Designing a minibinder against a bacterial DUF2190 family protein

This site on a bacterial DUF2190 family protein poses a mixed chemical problem. A strand offers backbone hydrogen bonds, but its leucines alternate with arginines, so a partner has to accommodate greasy and charged groups side by side.

Target sequence: MKHQPFHFSDNRGVKKMSEIKSDFIENIENGKMNYGDVAGGRLRLYRGEIDLSEKTVAAGDTVKMLILPEKGKVVSRRFGATVSLGTSTVSVGDGTTAQKYRAVAVKTDSTPEELLSPDAEACGETYVLTVATANLPTAGKIWIDALVADV

Starting binder, 90 residues: GSSSYPEKKIEIDPSLSFEENMDRLAEEIEEARENGIYEIDIDLDGLLEALRQMDPETRQRVLDKFREKSPPGDPAFIVKAIDERLKAAQ

In silico complex, binder last:
Amino acid sequence: MKHQPFHFSDNRGVKKMSEIKSDFIENIENGKMNYGDVAGGRLRLYRGEIDLSEKTVAAGDTVKMLILPEKGKVVSRRFGATVSLGTSTVSVGDGTTAQKYRAVAVKTDSTPEELLSPDAEACGETYVLTVATANLPTAGKIWIDALVADV
Amino acid sequence: GSSSYPEKKIEIDPSLSFEENMDRLAEEIEEARENGIYEIDIDLDGLLEALRQMDPETRQRVLDKFREKSPPGDPAFIVKAIDERLKAAQ
């Protein structure tokens, strides 16, 4: 017998990936949210947040954080955590391009981080984290906020 | 509306200076974040009026001061939105 008996196409060790949802996303999906009126010289700050003591986020998971209203220009985007995320790596994207707003990196300090602004005239953005390398901690909070204006 | 989504409104105090209002806004936004408030409505009209009453050189210095501020909780992103409205009004 000249062939290797070993085979490789079983999926042992492949983690099941989950989509975790922030409080903001849950409120939208349950019909409990109204974006409010951005028109008329208003400036609105929207925020999606996960309490890590209430939701487990594992390496390989995505986290849908925030969906902004179609109306209004996004003028600022920030990512924050109230605790060090340790060796976990986090990127921020739009659900299609995982690093659109933040390249994959650790987040070890509590300073809110201004995200990339690849399209200065963008409206109606969506923010999705991709978590890798290690599970997020089981305490503290992570969040994304965005400032939207009718300009 | 039938919204159950909490909304916080931050009123501009016209008796305060632009800097005092900006400092207060930064403080209130940070407090709202700490308390999990997810929609904050900031009325820009009073701030814009205060800026429009300044001479152009003073206005630019004030905006530059706040545009360059970093750390978090600073209302620099509010100044960016104000700056865009001033440009649009030209």

At the outset, the binder's second strand and the adjoining loop pair with the target's backbone at Leu43, Leu45 and Arg47, while its fourth helix lies against the target's strands. All structures and outcomes here are computed, not measured. Each candidate is made from the running best, initially the starting binder.

1. Tyr5Phe with Leu44Glu against the running best: the predicted advantage goes to the running best. Binder Tyr5, in a loop, rests on target Met33, and binder Leu44, in the second helix, covers target Leu43. The candidate cannot be placed reliably on the target. A carboxylate beside a leucine seems a likelier problem than a missing hydroxyl, but the mutations are not separated.

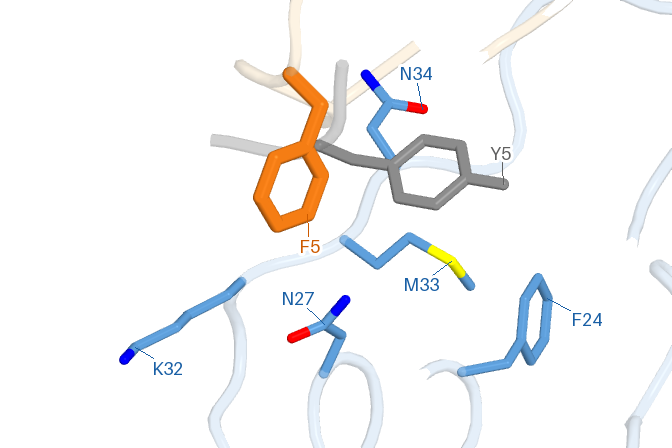
Tyr5Phe overlaid on the earlier pose near target Lys32 and Met33, with the old side chain gray, the new one orange and target residues blue. In every panel, a dashed line is a polar contact in that particular model; the description keeps to bonds found in a majority of the models.

2. Ile42Val is a probable impairment to modelled binding. Binder Ile42, in the second strand, meets target Leu43 through both backbone hydrogen bonding and packing. Valine suits a strand but is a carbon smaller and may cover the leucine less well, though there is no dependable pose to confirm this.

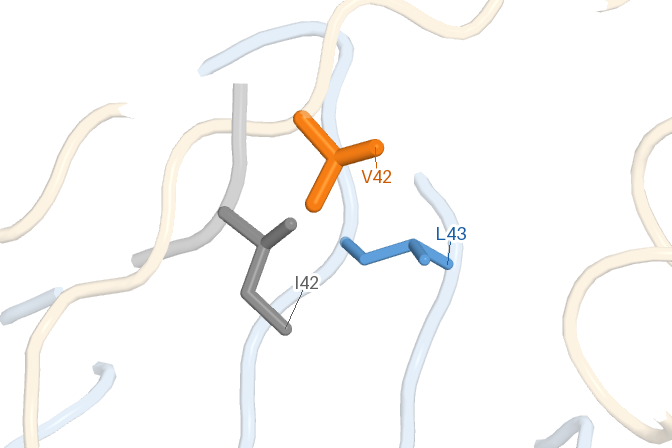
Ile42Val beside target Leu43.

3. Under Tyr38Glu and Phe77Gln, predicted affinity goes down. Binder Tyr38, in the loop before the second strand, hydrogen-bonds to target Asp23 and lies against Arg47 and Glu49. Binder Phe77, in the fourth helix, covers target Ser76, Arg78 and Leu147. The new arrangement is uncertain, but an acid near two acids, or the loss of either ring, could be costly.

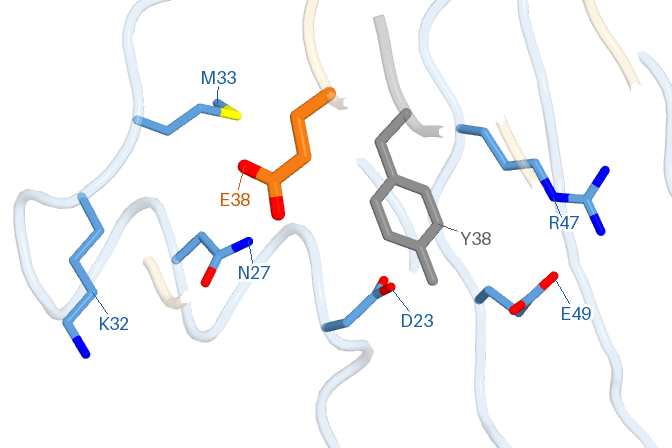
Tyr38Glu overlaid on the earlier pose near target Asp23, Arg47 and Glu49.

4. Glu39Trp is predicted to bind more weakly than the running best. Binder Glu39, in the second strand, forms a salt bridge with target Arg44 and leans on Tyr46. Tryptophan removes the charge and may be too bulky here, although the candidate's placement is unresolved.

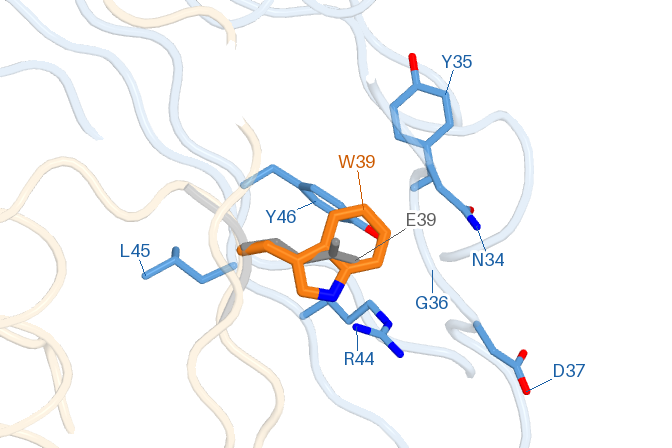
Glu39Trp overlaid on the earlier pose near target Tyr35, Arg44 and Tyr46.

5. Tyr38Trp with Ile40Trp disfavors computed binding. Binder Ile40 pairs with target Leu45 and packs against it, while binder Tyr38 continues the backbone pairing at target Arg47. No convincing complex emerges; two indoles might crowd the strands apart.

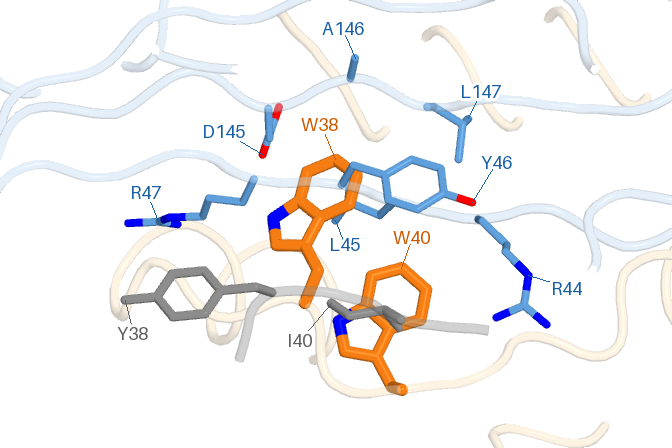
Tyr38Trp and Ile40Trp overlaid on the earlier pose near target Leu45, Arg47 and Leu147.

6. Glu39Leu against the running best: a large predicted advantage goes to the candidate. The salt bridge to target Arg44 gives way to packing against Arg44 and Tyr46. Elsewhere, binder Glu11 and Leu44 engage target Arg42, and binder Asp45 gains a backbone hydrogen bond with target Gly41. Leucine presumably suits the arginine's aliphatic stem and the tyrosine ring without tryptophan's bulk. The mutation is carried forward.

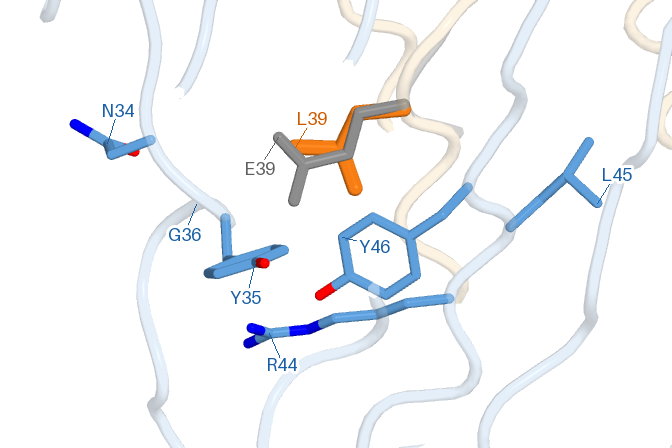
Glu39Leu beside target Arg44 and Tyr46.

7. Ile42Ala with Glu84Thr is a probable impairment, and a large one in the prediction. Alanine removes most of the side chain that covers target Leu43, and threonine cannot keep the salt bridge from the binder's fourth helix to target Lys73. The first loss echoes Ile42Val, but with two mutations and no trustworthy pose, blame cannot be assigned.

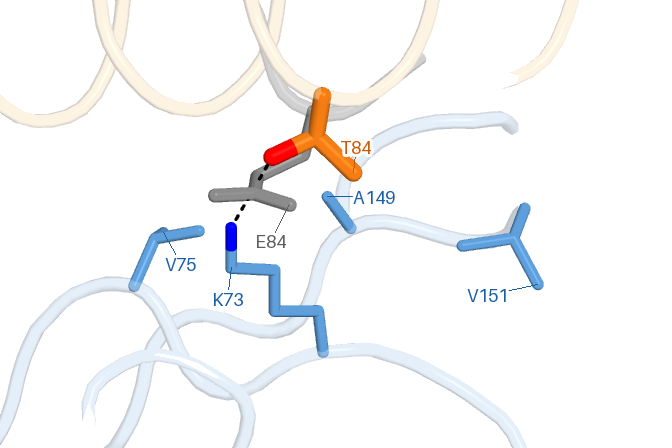
Glu84Thr near target Lys73 and Val75.

8. Under Tyr38Asn and Pro72Asp, predicted affinity rises sharply. Binder Asn38 keeps the backbone pairing with target Arg47 and, where tyrosine lay against Asp23, hydrogen-bonds to Asp23 and Asn27 and nestles against Phe24 and Met33. Binder loop residue 72, previously without a steady contact, now makes a backbone hydrogen bond to target Arg78, as does its neighbor Gly73. Binder Pro6 settles onto target Asn27 and Lys32, while binder Glu84 loses its salt bridge. Either mutation could drive the gain, and both are kept.

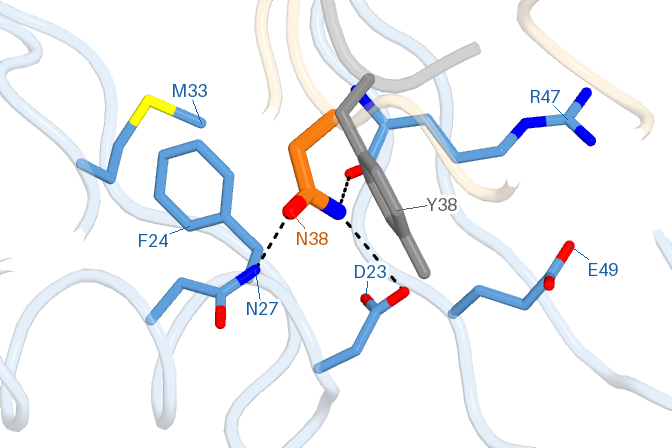
Tyr38Asn among target Asp23, Phe24, Asn27, Met33 and Arg47.

9. Glu11Asp with Leu39Tyr is computed to be weaker than the running best. The shorter acid in the binder's loop still reaches target Arg42. Binder Tyr39 trades leucine's contact with target Met33 for Tyr35 and adds hydrogen bonds to Arg44 and the Tyr35 backbone. However, binder Pro6 and Lys80 lose packing, suggesting that the local gains disturb the wider fit.

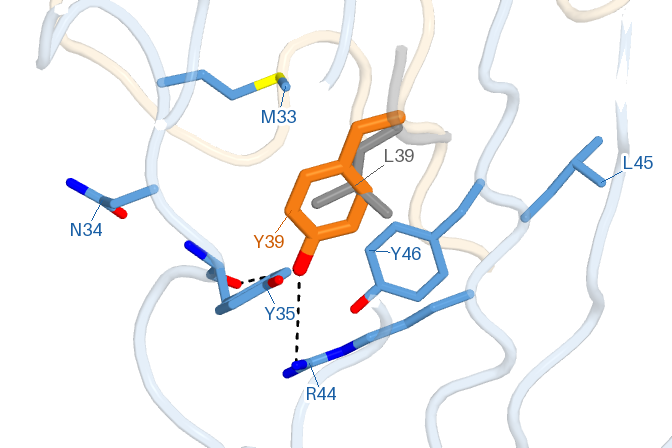
Leu39Tyr among target Met33, Tyr35, Arg44 and Tyr46.

10. Glu7Gly with Ile78Leu strongly disfavors predicted binding. Binder Glu7 only grazes target Met33 and Asn34, whereas binder Ile78, in the fourth helix, sits on target Leu45. Glycine may loosen the first strand, or leucine's branching may fit poorly; the modelled complex is too uncertain to say.

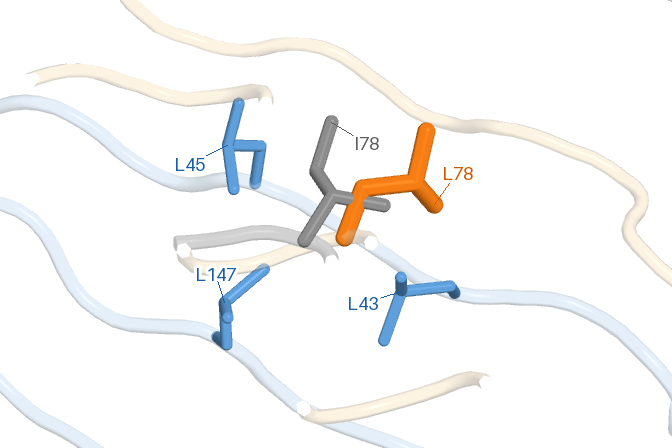
Ile78Leu overlaid on the earlier pose near target Leu43, Leu45 and Leu147.

11. Glu7Val with Leu44Ile against the running best: the computed advantage stays with the running best. Binder Val7 gains packing on target Met33. Binder Ile44 keeps target Leu43 but loses Arg42, and binder residues 44 and 45 both lose their backbone hydrogen bonds to target Gly41. Beta branching may distort this end of the pairing.

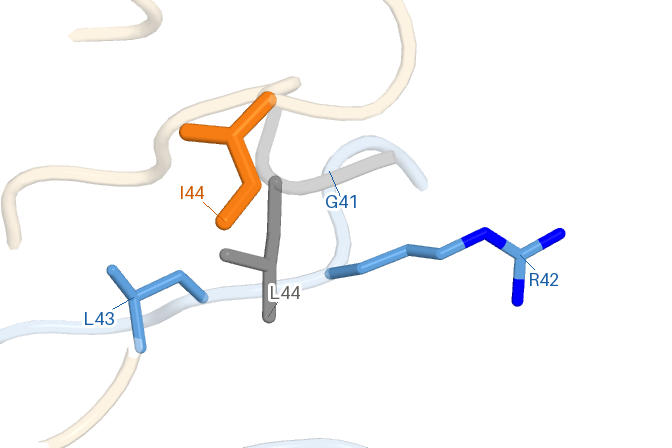
Leu44Ile beside target Gly41, Arg42 and Leu43.

12. Pro6Gly is a probable wash for modelled binding and is not kept. The binder's loop proline touches target Asn27, Lys32 and Met33, while glycine merely brushes Met33. That packing apparently contributes little overall.

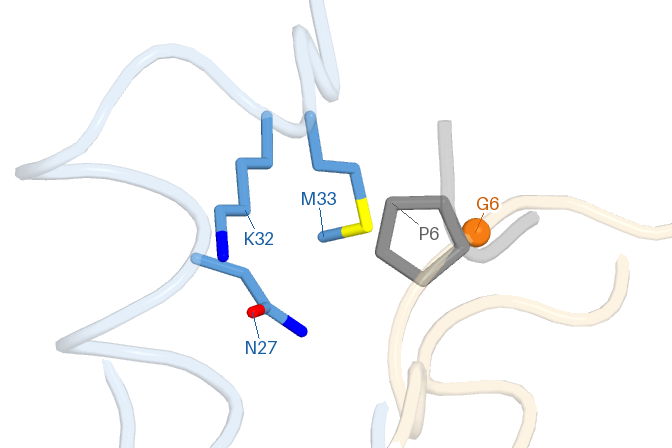
Pro6Gly near target Asn27, Lys32 and Met33.

13. Under Glu11Lys and Gly36Thr, expected affinity falls steeply, leaving no reliable pose. Lysine puts a positive charge where binder Glu11 paired with target Arg42. Binder Gly36 scarcely reaches target Asp23, but its loop may need a conformation that threonine resists. Either could explain the drop.

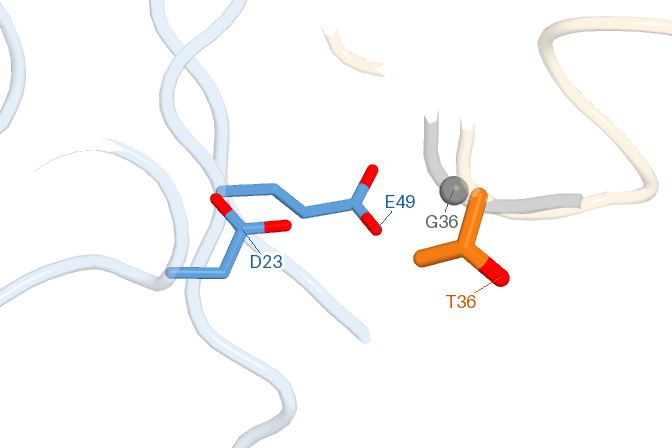
Gly36Thr overlaid on the earlier pose near target Asp23 and Glu49.

14. Arg85Glu is predicted to be far weaker than the running best. Binder Arg85, in the fourth helix, forms a salt bridge with target Asp150. Reversing the charge forfeits that pairing, and in this sequence no well-defined alternative arrangement appears.

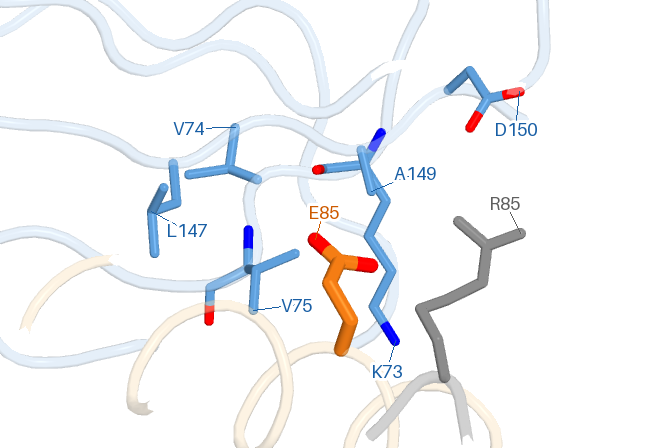
Arg85Glu overlaid on the earlier pose near target Lys73, Ala149 and Asp150.

15. Pro6Ala with Asn38Tyr heavily disfavors modelled binding, and the binder's position becomes uncertain. Binder Pro6 could already be replaced by glycine, so suspicion falls on losing the compact amide that links target Asp23 and Asn27. Alanine is not tested alone, however.

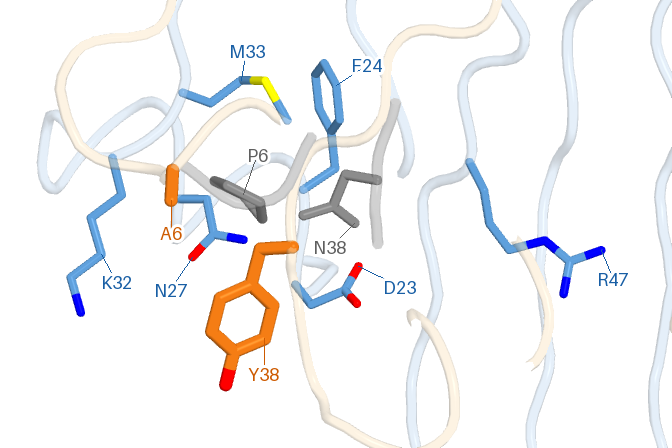
Asn38Tyr and Pro6Ala overlaid on the earlier pose near target Asp23, Asn27 and Met33.

16. Arg33Met against the running best: the running best has a large predicted advantage. Binder Arg33, in the first helix, pairs with target Asp145 despite the nearby positive charges of Arg47 and Arg78. Methionine lies against target Leu45 and Arg47 but cannot form that bridge. Binder Glu84 and Arg85 gain polar contacts, yet the backbone bonds to target Gly41 disappear. The bridge may help align the whole interface.

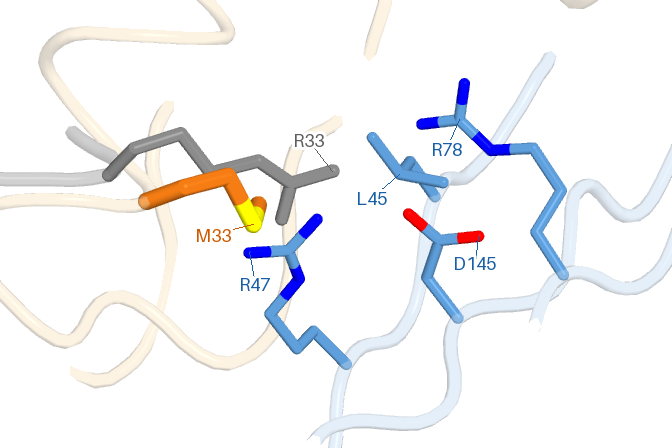
Arg33Met among target Leu45, Arg47, Arg78 and Asp145.

17. Leu47Ile with Arg85Glu is a probable improvement in computed binding, and both are kept. Binder Glu85 exchanges arginine's bridge to target Asp150 for one to Lys73, and rests on Ala149. Binder residue 47, in the second helix, has no persistent target contact before or after. Since Arg85Glu alone fares so poorly, Leu47Ile makes the difference in this background, perhaps through internal packing; the contacts do not show how.

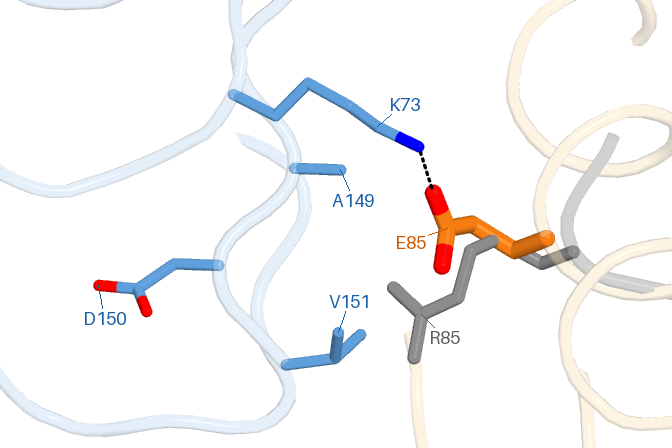
Arg85Glu near target Lys73, Ala149 and Asp150.

Candidate 17 is the overall best, with a confidently modelled interface and far better predicted binding than the start. It carries Tyr38Asn, Glu39Leu, Leu47Ile, Pro72Asp and Arg85Glu.

Final sequence: GSSSYPEKKIEIDPSLSFEENMDRLAEEIEEARENGINLIDIDLDGILEALRQMDPETRQRVLDKFREKSPDGDPAFIVKAIDEELKAAQ

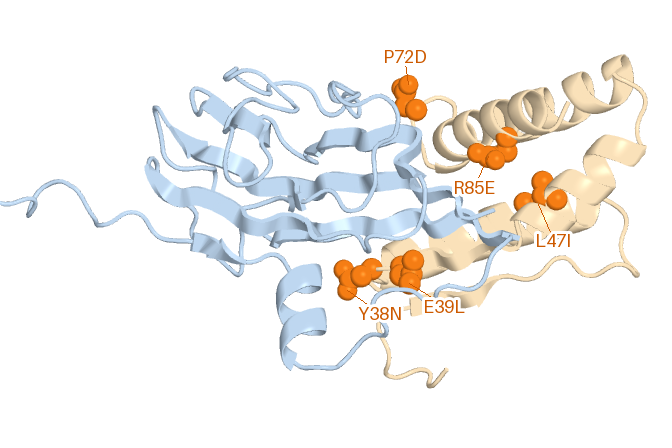
The final complex, with the target pale blue, the binder pale orange and side chains that differ from the start as orange spheres.

For this target, the predictions favor a binder whose residues 38 to 45 pair with the target's backbone from Arg47 to Gly41. Along that stretch they favor a small amide at 38, leucine rather than an acid or aromatic ring at 39, isoleucines at 40 and 42, and leucine at 44. Binder Phe77 and Ile78 cover the adjacent target leucines, and the loop bearing Asp72 offers its backbone to target Arg78. Several of these preferences rest on paired mutations.

Around that core, the predictions favor matched charges: binder Glu11 with target Arg42, binder Asp41 with target Arg42 and Arg44, and binder Arg33 with target Asp145. Binder Glu85, facing target Lys73, is favored only alongside Ile47. They argue against crowding the paired strand with large rings, trimming its hydrophobic side chains, or giving up the backbone bonds to target Gly41 for extra packing elsewhere.